Side-chain replacements in a minibinder against an archaeal NOB1 family endonuclease

A tyrosine, set among small and aliphatic side chains on a mostly helical surface, marks this site on the NOB1 family endonuclease of a Nitrososphaerales archaeon. The structures and binding outcomes described here are all computed predictions, and none comes from an assay.

Target sequence: MVAKEEATKTRTLILDATAFYAGVPYTGLECYKTTAEVLKEVTHSGKYLAIINTLIDSKRLVVEEPPSEAYQRVRAAAAETKDISTLSEADLSILALALHYSEKGDVVIVTDDYAVQNVAQTLNIRFTPTMSRGIRRMVRWVQYCPACSQVFGGNMRYCPICGTALKRRIGSSKVVRY

Starting binder sequence: QSEQELIDNMELALEAMQRILSEQGELAREQWDFFSALVNAAARGHRGFPDSVEARRILDQLQQILRDNIPPN

Co-folded model of the target and the binder:
Amino acid sequence: MVAKEEATKTRTLILDATAFYAGVPYTGLECYKTTAEVLKEVTHSGKYLAIINTLIDSKRLVVEEPPSEAYQRVRAAAAETKDISTLSEADLSILALALHYSEKGDVVIVTDDYAVQNVAQTLNIRFTPTMSRGIRRMVRWVQYCPACSQVFGGNMRYCPICGTALKRRIGSSKVVRY
Amino acid sequence: QSEQELIDNMELALEAMQRILSEQGELAREQWDFFSALVNAAARGHRGFPDSVEARRILDQLQQILRDNIPPN
């Protein structure tokens, strides 16, 4: 039996800002969830406003607010990691929403943000990168070191030159070969 | 809504549809419906900038792509 998707399995897909920048909800077929804090960050650039409003109007994206006790638990977990100082309010809101849904069923955070991933792992919340199966694209991600400006094409977490945590961004359409 | 924001929104939509077509060769019904709604919203926004040659050009491109890629029923 070959099924395109599990008809009886329901999974909550929660998007942080990196997922919007990577185009996940624009090219995918899933219904996604996010928070007002993430949308505040993403729509700071007017570039995304119309496409996000269209996603909401078409019910491809649902905006929800996590309960306060989920925020409290996320803050406690984040305080136990070295990543607390790098988490934005948007990051906290996504982790809190994911924690809330993890108690109700299957949840996955779609994110490339290492600090979000680290806290999610501490909370036993699953996550997937924006370039996972079903999102294969011509989009070319690069990793860069914000301290020394070096660009890398691998799956490294830390700059091999200076040790700073690497970040991801959309690169040019031209792929740098290694 | 500024003219540059309208143009930027339309360029994002164009890039997204072209990316899908490059990878899939077609638009799924749900994708076509989504971009049709987005392009209709852009057409309404264009009324605020009727003299913008760039906005008109991009809007025409978006509408042509939708016409050329209507998914089969």
């Amino acid at each position: 039996m070959v099924a395109k998707e599990e008809a009886t399995k329901t999974r909550t897909l929660i998007l942080d800002a990196t997922a919007f920048y990577a185009g996940v909800p624009y090219t995918g077929l899933e219904c996604y969830k996010t928070t007002a804090e993430v949308l505040k960050e993403v729509t700071h650039s007017g570039k995304y406003l119309a496409i996000i409003n269209t996603l909401i109007d078409s019910k491809r994206l649902v905006v929800e607010e996590p309960p306060s006790e989920a925020y409290q638990r996320v803050r406690a977990a984040a305080a136990e990691t070295k990543d607390i100082s790098t988490l934005s309010e948007a990051d906290l809101s996504i982790l809190a929403l994911a924690l809330h849904y993890s108690e109700k069923g299957d949840v996955v955070i779609v994110t490339d943000d290492y600090a979000v991933q680290n806290v999610a792992q501490t909370l036993n919340i699953r996550f997937t990168p924006t370039m996972s199966r079903g999102i294969r694209r011509m989009v070319r991600w690069v990793q860069y070191c914000p301290a020394c400006s070096q660009v890398f094409g691998g799956n490294m977490r830390y700059c091999p030159i200076c040790g700073t945590a690497l970040k991801r961004r959309i690169g040019s359409s031209k792929v740098v070969r290694y | 809504q500024s003219e540059q924001e309208l143009i930027d929104n339309m360029e994002l939509a164009l890039e997204a549809m072209q990316r899908i077509l490059s990878e899939q060769g077609e638009l799924a019904r749900e994708q076509w419906d989504f971009f049709s709604a987005l392009v209709n919203a852009a057409a309404r926004g264009h009324r605020g900038f009727p003299d913008s040659v760039e906005a008109r050009r991009i809007l025409d491109q978006l509408q042509q792509i939708l016409r050329d890629n209507i998914p089969p029923n």

That tyrosine is the target's Tyr26. With it lie Ala22, Thr27 and Leu29, and a helical stretch from Gly46 to Ser58 that carries the hydrophobic Ile51 and Leu55 and the charged Lys47 and Asp57. The 73-residue binder meets this surface with its first two helices. Each variant is made from the best design so far and compared with it.

1. The first variant changes aspartate 8 to leucine in the binder's first helix, where the aspartate rests against target Lys47. The replacement is predicted to be deleterious. Leucine only grazes the lysine, and probably gives up a favorable pairing of charges without burying much surface in return. The starting design stays.

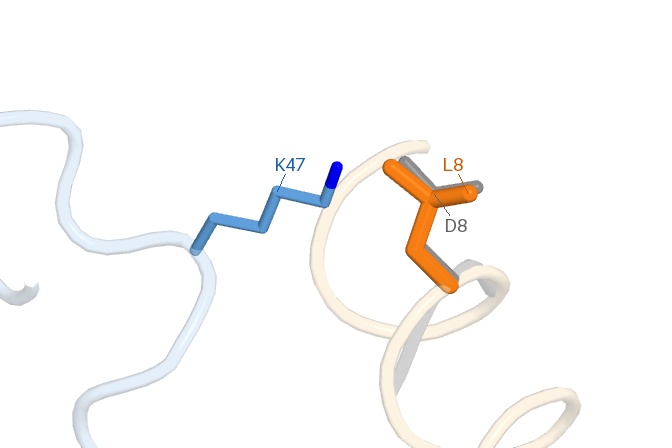
Aspartate 8 to leucine beside target Lys47, with the old side chain in gray, the new one in orange and the target in blue. In every panel, a dashed line is a polar contact in that particular model; a bond that most other predictions lack is treated as absent in the text.

2. Leucine 27, a binder loop residue with no steady hold on the target, goes to phenylalanine. This variant comes out ahead in the prediction and becomes the best design so far. The ring only brushes target Ile170, but the binder shifts, bringing its Asn9 against target Lys47 and its Glu23 into a salt bridge with target Arg136. The gain may owe more to this repositioning than to the ring's own contact.

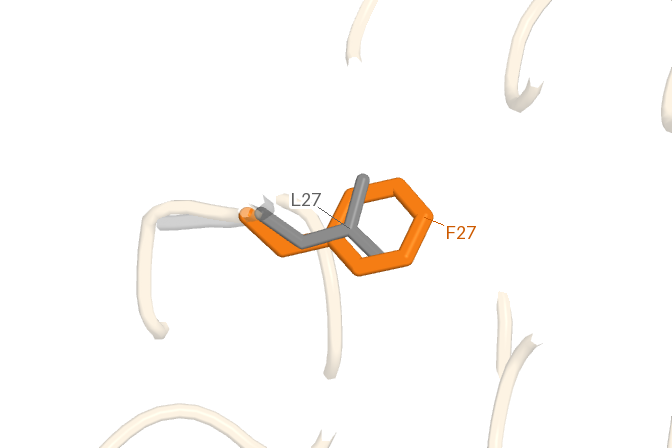
Leucine 27 to phenylalanine, with no target residue near enough to draw.

3. In the binder's second helix, alanine 41, which makes no lasting target contact, goes to arginine. Predicted affinity decreases, and the variant is set aside. The arginine lies against target Ala50, hydrogen-bonds to Thr54 and forms a salt bridge with Asp57. However, binder Leu12 loses target Tyr26 and Ile51, and binder Arg19 loses its hydrogen bond to the backbone of target Ala22. The first helix seems to give up more than the second gains.

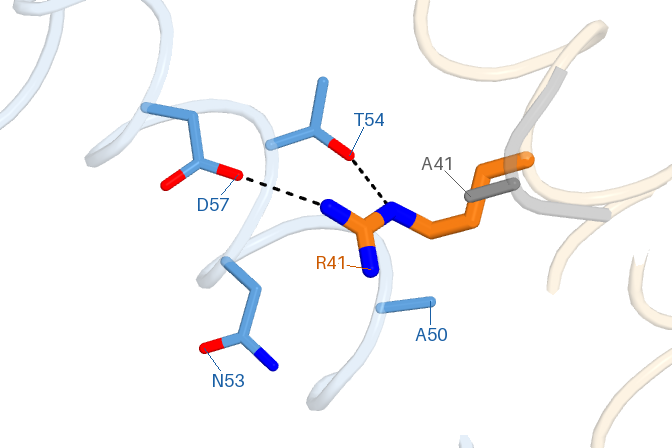
Alanine 41 to arginine, with target Ala50, Asn53, Thr54 and Asp57.

4. Two acidic side chains on the binder are shortened together, glutamate 5 to aspartate in the first helix and glutamate 30 to aspartate in the second. They touch target Gly46 and Leu29, respectively. The pair is predicted to weaken binding greatly. Asp5 keeps its contact and Asp30 forms a salt bridge with target Arg60, but the binder moves, parting its Arg19 from target Ala22 and its Leu38 from target Ala50. The new salt bridge apparently does not repay that displacement, though neither replacement can be blamed alone.

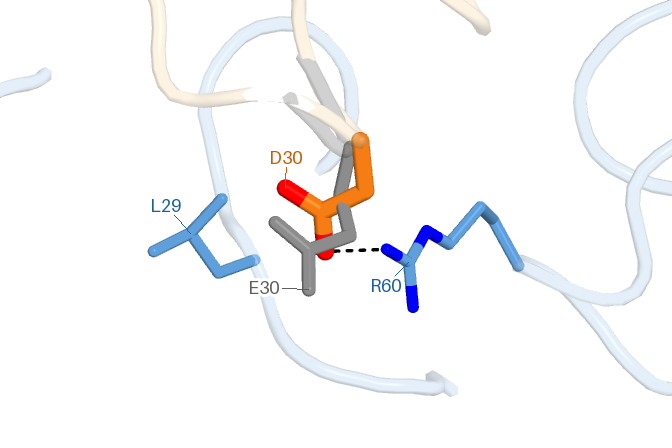
Glutamate 30 to aspartate, with target Leu29 and Arg60.

5. This variant combines arginine 19 to asparagine with isoleucine 20 to lysine, both in the binder's first helix. The arginine hydrogen-bonds to the backbone of target Ala22, and the isoleucine sits against target Thr27. Predicted affinity decreases sharply. No reliable binding arrangement emerges, so the new contacts are unknown. Asparagine may be too short to reach the backbone, or lysine may be a poor substitute for a compact nonpolar contact.

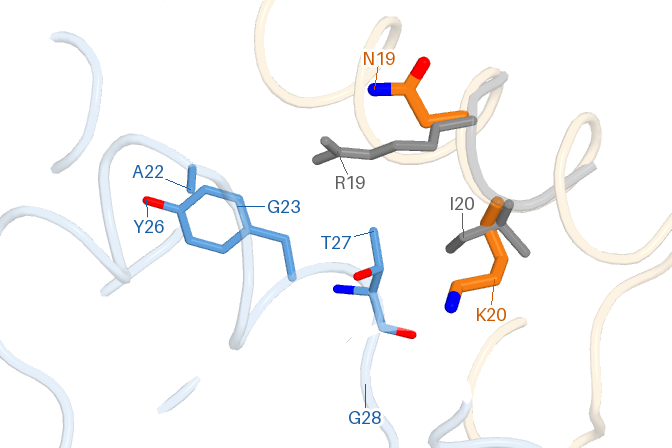
Arginine 19 to asparagine and isoleucine 20 to lysine, with target Ala22, Tyr26 and Thr27.

6. Arginine 19 to tyrosine is paired with leucine 38 to methionine. The arginine bonds to target Ala22, while the leucine, in the binder's second helix, nestles against target Ala50, Ile51 and Thr54. The variant comes out far behind in the prediction and cannot be placed on the target with confidence. Tyrosine may fail to reproduce the hydrogen bond, and flexible methionine may fit less snugly than leucine, but their effects cannot be separated.

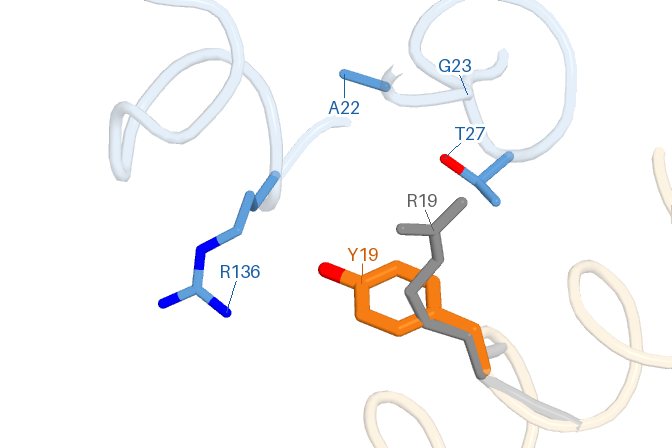
Arginine 19 to tyrosine, with target Ala22, Gly23, Thr27 and Arg136.

7. Isoleucine 20, the binder's contact with target Thr27, now goes to arginine on its own. This is predicted to destabilize the complex severely. Arginine still lies against Thr27 and even hydrogen-bonds to its backbone, and binder Asn9 gains a bond to the backbone of target Lys47. But the binder shifts, so its Glu23, Phe34 and Leu38 lose target Arg136, Ile51 and Ala50, respectively. Accommodating the long, charged side chain probably costs more than the added hydrogen bonds are worth.

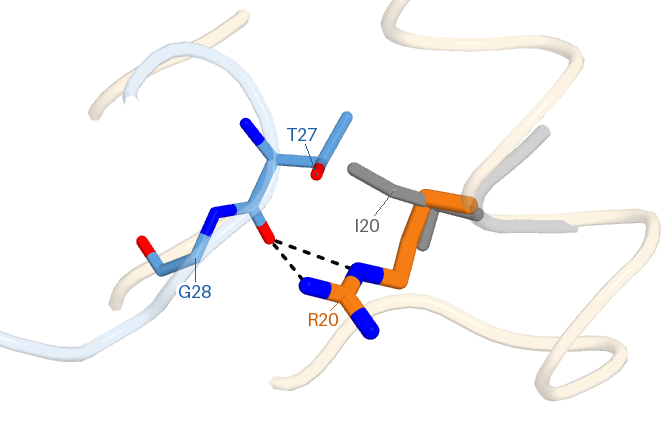
Isoleucine 20 to arginine, with target Thr27 and Gly28.

8. Leucine 12 to phenylalanine alters a residue of the binder's first helix that sits among target Tyr26, Lys47, Tyr48 and Ile51. The replacement is predicted to be strongly deleterious, and the modelled complex becomes uncertain. Both side chains are hydrophobic, so the likely trouble is shape: a broad, rigid ring may not fit where branched leucine does.

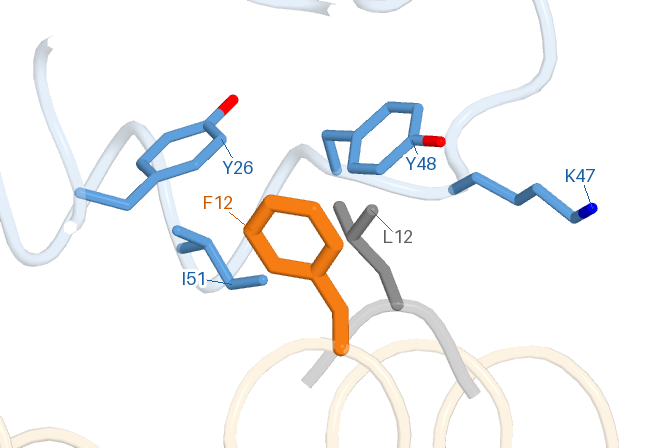
Leucine 12 to phenylalanine among target Tyr26, Lys47, Tyr48 and Ile51.

9. At the same position, with the same target neighbors, the next replacement is leucine 12 to aspartate. Predicted affinity decreases steeply, and the binder finds no well-defined placement. A carboxylate here would presumably shed water while supplying little nonpolar surface to the tyrosines and isoleucine. Taken with the phenylalanine variant, this suggests that the position needs both hydrophobicity and moderate size.

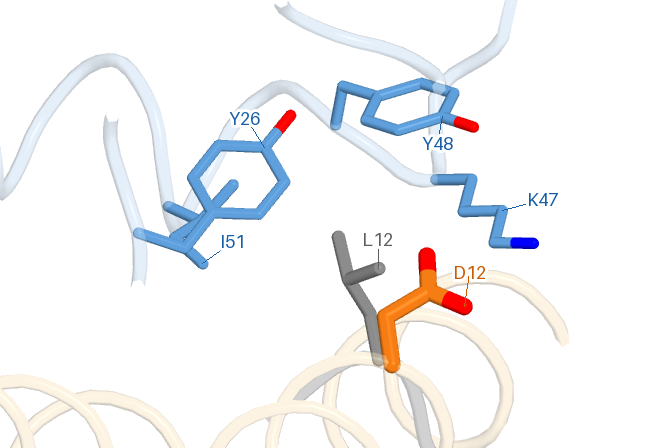
Leucine 12 to aspartate among target Tyr26, Lys47, Tyr48 and Ile51.

10. Glutamate 23 to lysine comes together with phenylalanine 34 to glutamate. The binder's Glu23 pairs with target Arg136, and its Phe34, in the second helix, covers target Ile51, Thr54 and Leu55. The combination is predicted to weaken binding drastically, leaving no trustworthy model of the contacts. One replacement puts a positive charge near an arginine, and the other puts a negative charge on a largely nonpolar patch. Either could account for the loss.

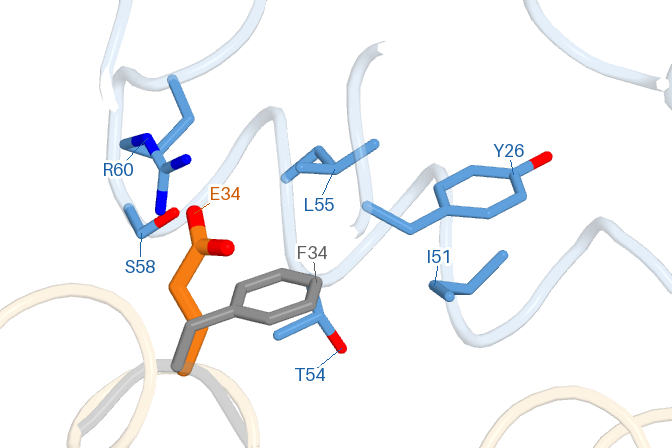
Phenylalanine 34 to glutamate, with target Tyr26, Ile51, Thr54 and Leu55.

11. Here the replacements are aspartate 8 to tyrosine and glutamine 31 to threonine. The aspartate adjoins target Lys47, and the glutamine reaches from the binder's second helix to hydrogen-bond with the backbone of target Thr27 and touch Leu29. In the prediction this variant falls far behind, with no dependable docking geometry. Threonine may be too short for that hydrogen bond, and losing the acid beside Lys47 may add to the cost. Variant 2 remains the best design so far.

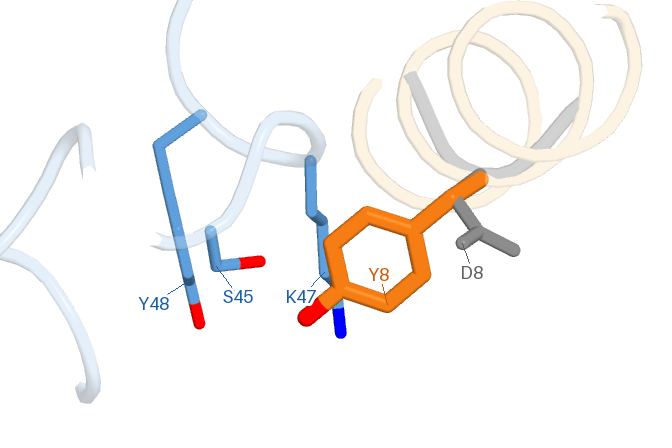
Aspartate 8 to tyrosine, with target Ser45, Lys47 and Tyr48.

12. Alanine 16 to phenylalanine, in the binder's first helix, is combined with alanine 41 to arginine. Ala16 only skims target Tyr26 and Thr27, and Ala41 has no steady partner. The pair is predicted to stabilize the complex, and both replacements are carried forward. Phe16 spreads over target Ala22, Gly23, Tyr26 and Thr27, and Arg41 forms a salt bridge with target Asp57, although binder Leu12 again loses target Tyr26 and Ile51. Since the arginine alone is unfavorable in variant 3, the phenylalanine appears to make the difference, probably by filling space over the target's small alanine and glycine. Whether the arginine helps once the ring is present is untested.

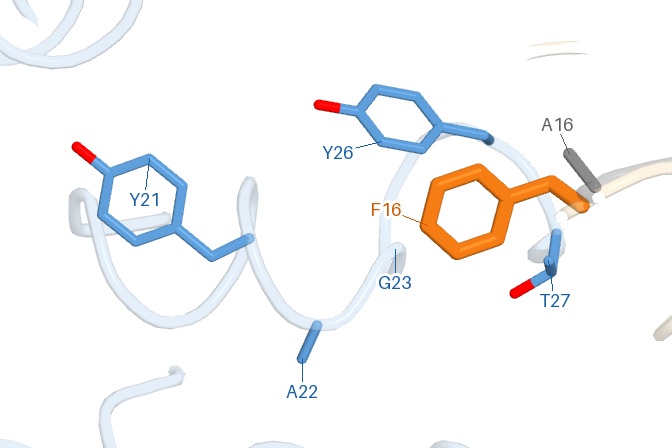
Alanine 16 to phenylalanine, with target Tyr21, Ala22, Gly23, Tyr26 and Thr27.

13. Leucine 38 to glutamate changes the binder residue lying on target Ala50, Ile51 and Thr54. It is predicted to be highly deleterious, and no clear bound orientation remains. As a lone replacement, it points directly to the importance of this leucine. The mostly nonpolar patch probably offers a buried carboxylate too little compensation for leaving water.

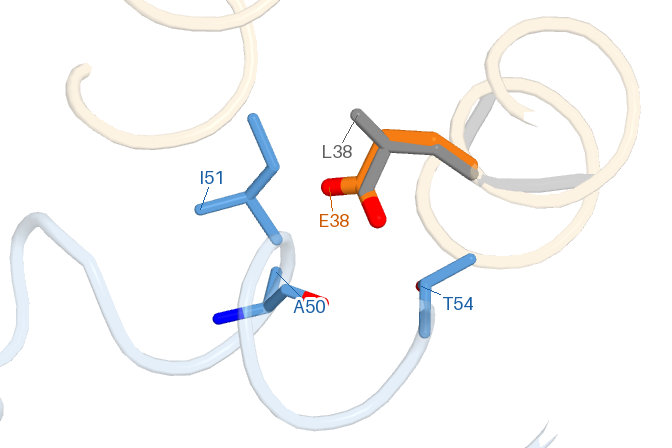
Leucine 38 to glutamate, with target Ala50, Ile51 and Thr54.

14. Glutamate 26 to arginine, in the binder's loop, accompanies alanine 42 to leucine in its second helix. The glutamate makes glancing contact with target Ile170, and the alanine has no consistent contact. Predicted affinity increases, making this the best design so far. Arg26 has no steady partner, and Leu42 only just reaches target Ala50. Elsewhere, binder Asn9 gains a hydrogen bond to the backbone of target Leu49, and binder Arg41 settles against target Ala50 and Asn53. Binder Phe16 loses target Thr27, and binder Glu23 loses its salt bridge. The new side chains' own contacts do not explain the gain, which may be indirect and cannot be assigned to either one.

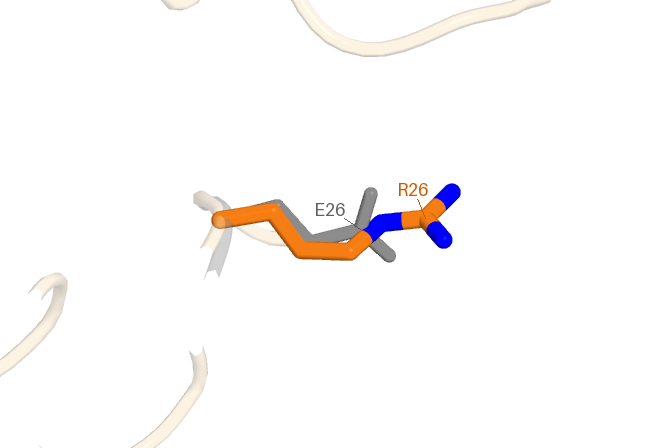
Glutamate 26 to arginine, with no target residue within drawing range.

15. Glutamate 23, in the binder's first helix and now without a regular partner on the target, goes to aspartate. The replacement is predicted to be neutral and is not kept. Aspartate makes no steady contact either, so shortening the side chain while preserving its charge probably leaves the interface undisturbed.

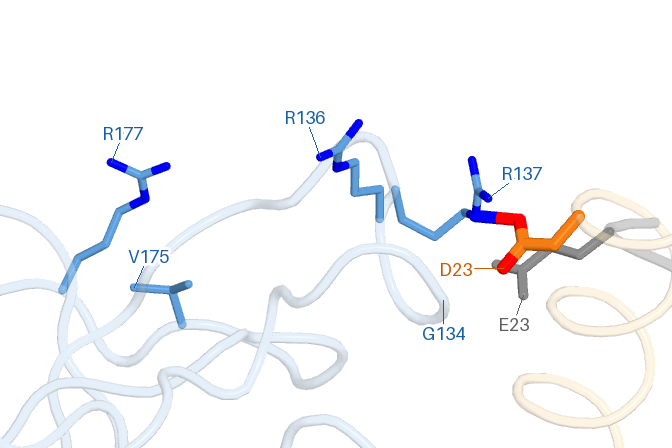
Glutamate 23 to aspartate, with target Arg136, Arg137 and Arg177.

16. Leucine 38 to lysine is combined with leucine 42 to phenylalanine, a turn apart on the binder's second helix. Leu38 lies on target Ala50, Ile51 and Thr54, and Leu42 lightly touches that same alanine. The variant is predicted to destabilize the complex greatly, and its position on the target is unresolved. A charge at position 38 is a plausible cause, as in variant 13, but the bulkier ring at 42 may contribute.

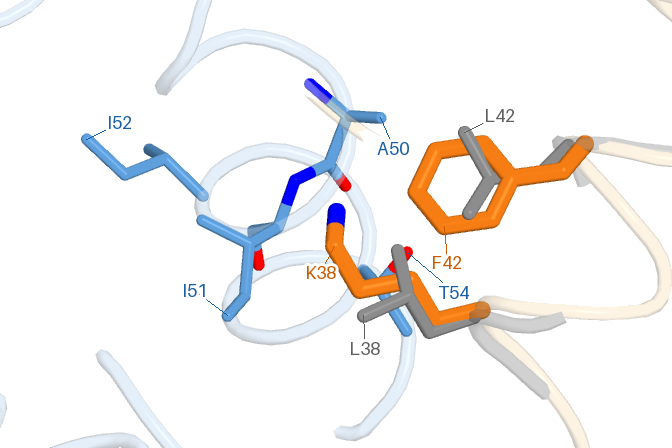
Leucine 38 to lysine and leucine 42 to phenylalanine, with target Ala50, Ile51, Ile52 and Thr54.

The best design overall is variant 14, which comes out far ahead of the start in the prediction and has a confidently modelled interface. It carries alanine 16 to phenylalanine, glutamate 26 to arginine, leucine 27 to phenylalanine, alanine 41 to arginine and alanine 42 to leucine.

Final binder sequence: QSEQELIDNMELALEFMQRILSEQGRFAREQWDFFSALVNRLARGHRGFPDSVEARRILDQLQQILRDNIPPN

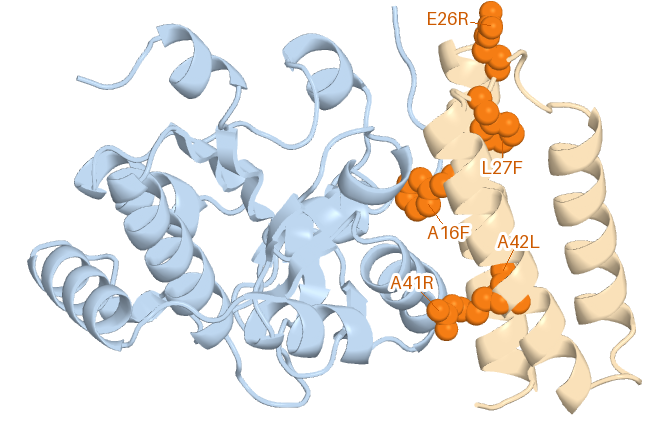
The whole final complex, with the target in pale blue, the binder in pale orange and the side chains that differ from the start as orange spheres.

Against this target, the predictions favor a closely fitted hydrophobic center shared between two binder helices. On the first, they favor a medium-sized aliphatic residue, Leu12, against target Lys47 and Tyr48, an aromatic Phe16 over target Ala22, Gly23 and Tyr26, and a compact Ile20 on target Thr27. On the second, Phe34 and Leu38 cover the patch around target Ile51 and Thr54, while binder Phe34 and Phe35 both meet target Tyr26.

Polar side chains surround this center in the favored model. Binder Asn9 hydrogen-bonds to the target backbone at Gly46, Leu49 and Ala50, and binder Arg19 and Gln31 do so at target Ala22 and Thr27, respectively. Binder Asp8 sits by target Lys47, and binder Arg41 pairs with target Asp57, though that arginine comes out ahead only alongside Phe16. The binder's loop does better with phenylalanine than leucine at 27, and either acid serves at 23.

The predictions disfavor charge at binder positions 12, 20 and 38, and possibly 34, as well as a phenylalanine ring at 12 or leucine in place of the acid at 8. They also disfavor adding a salt bridge or hydrogen bond when it costs central hydrophobic contacts that nothing else replaces.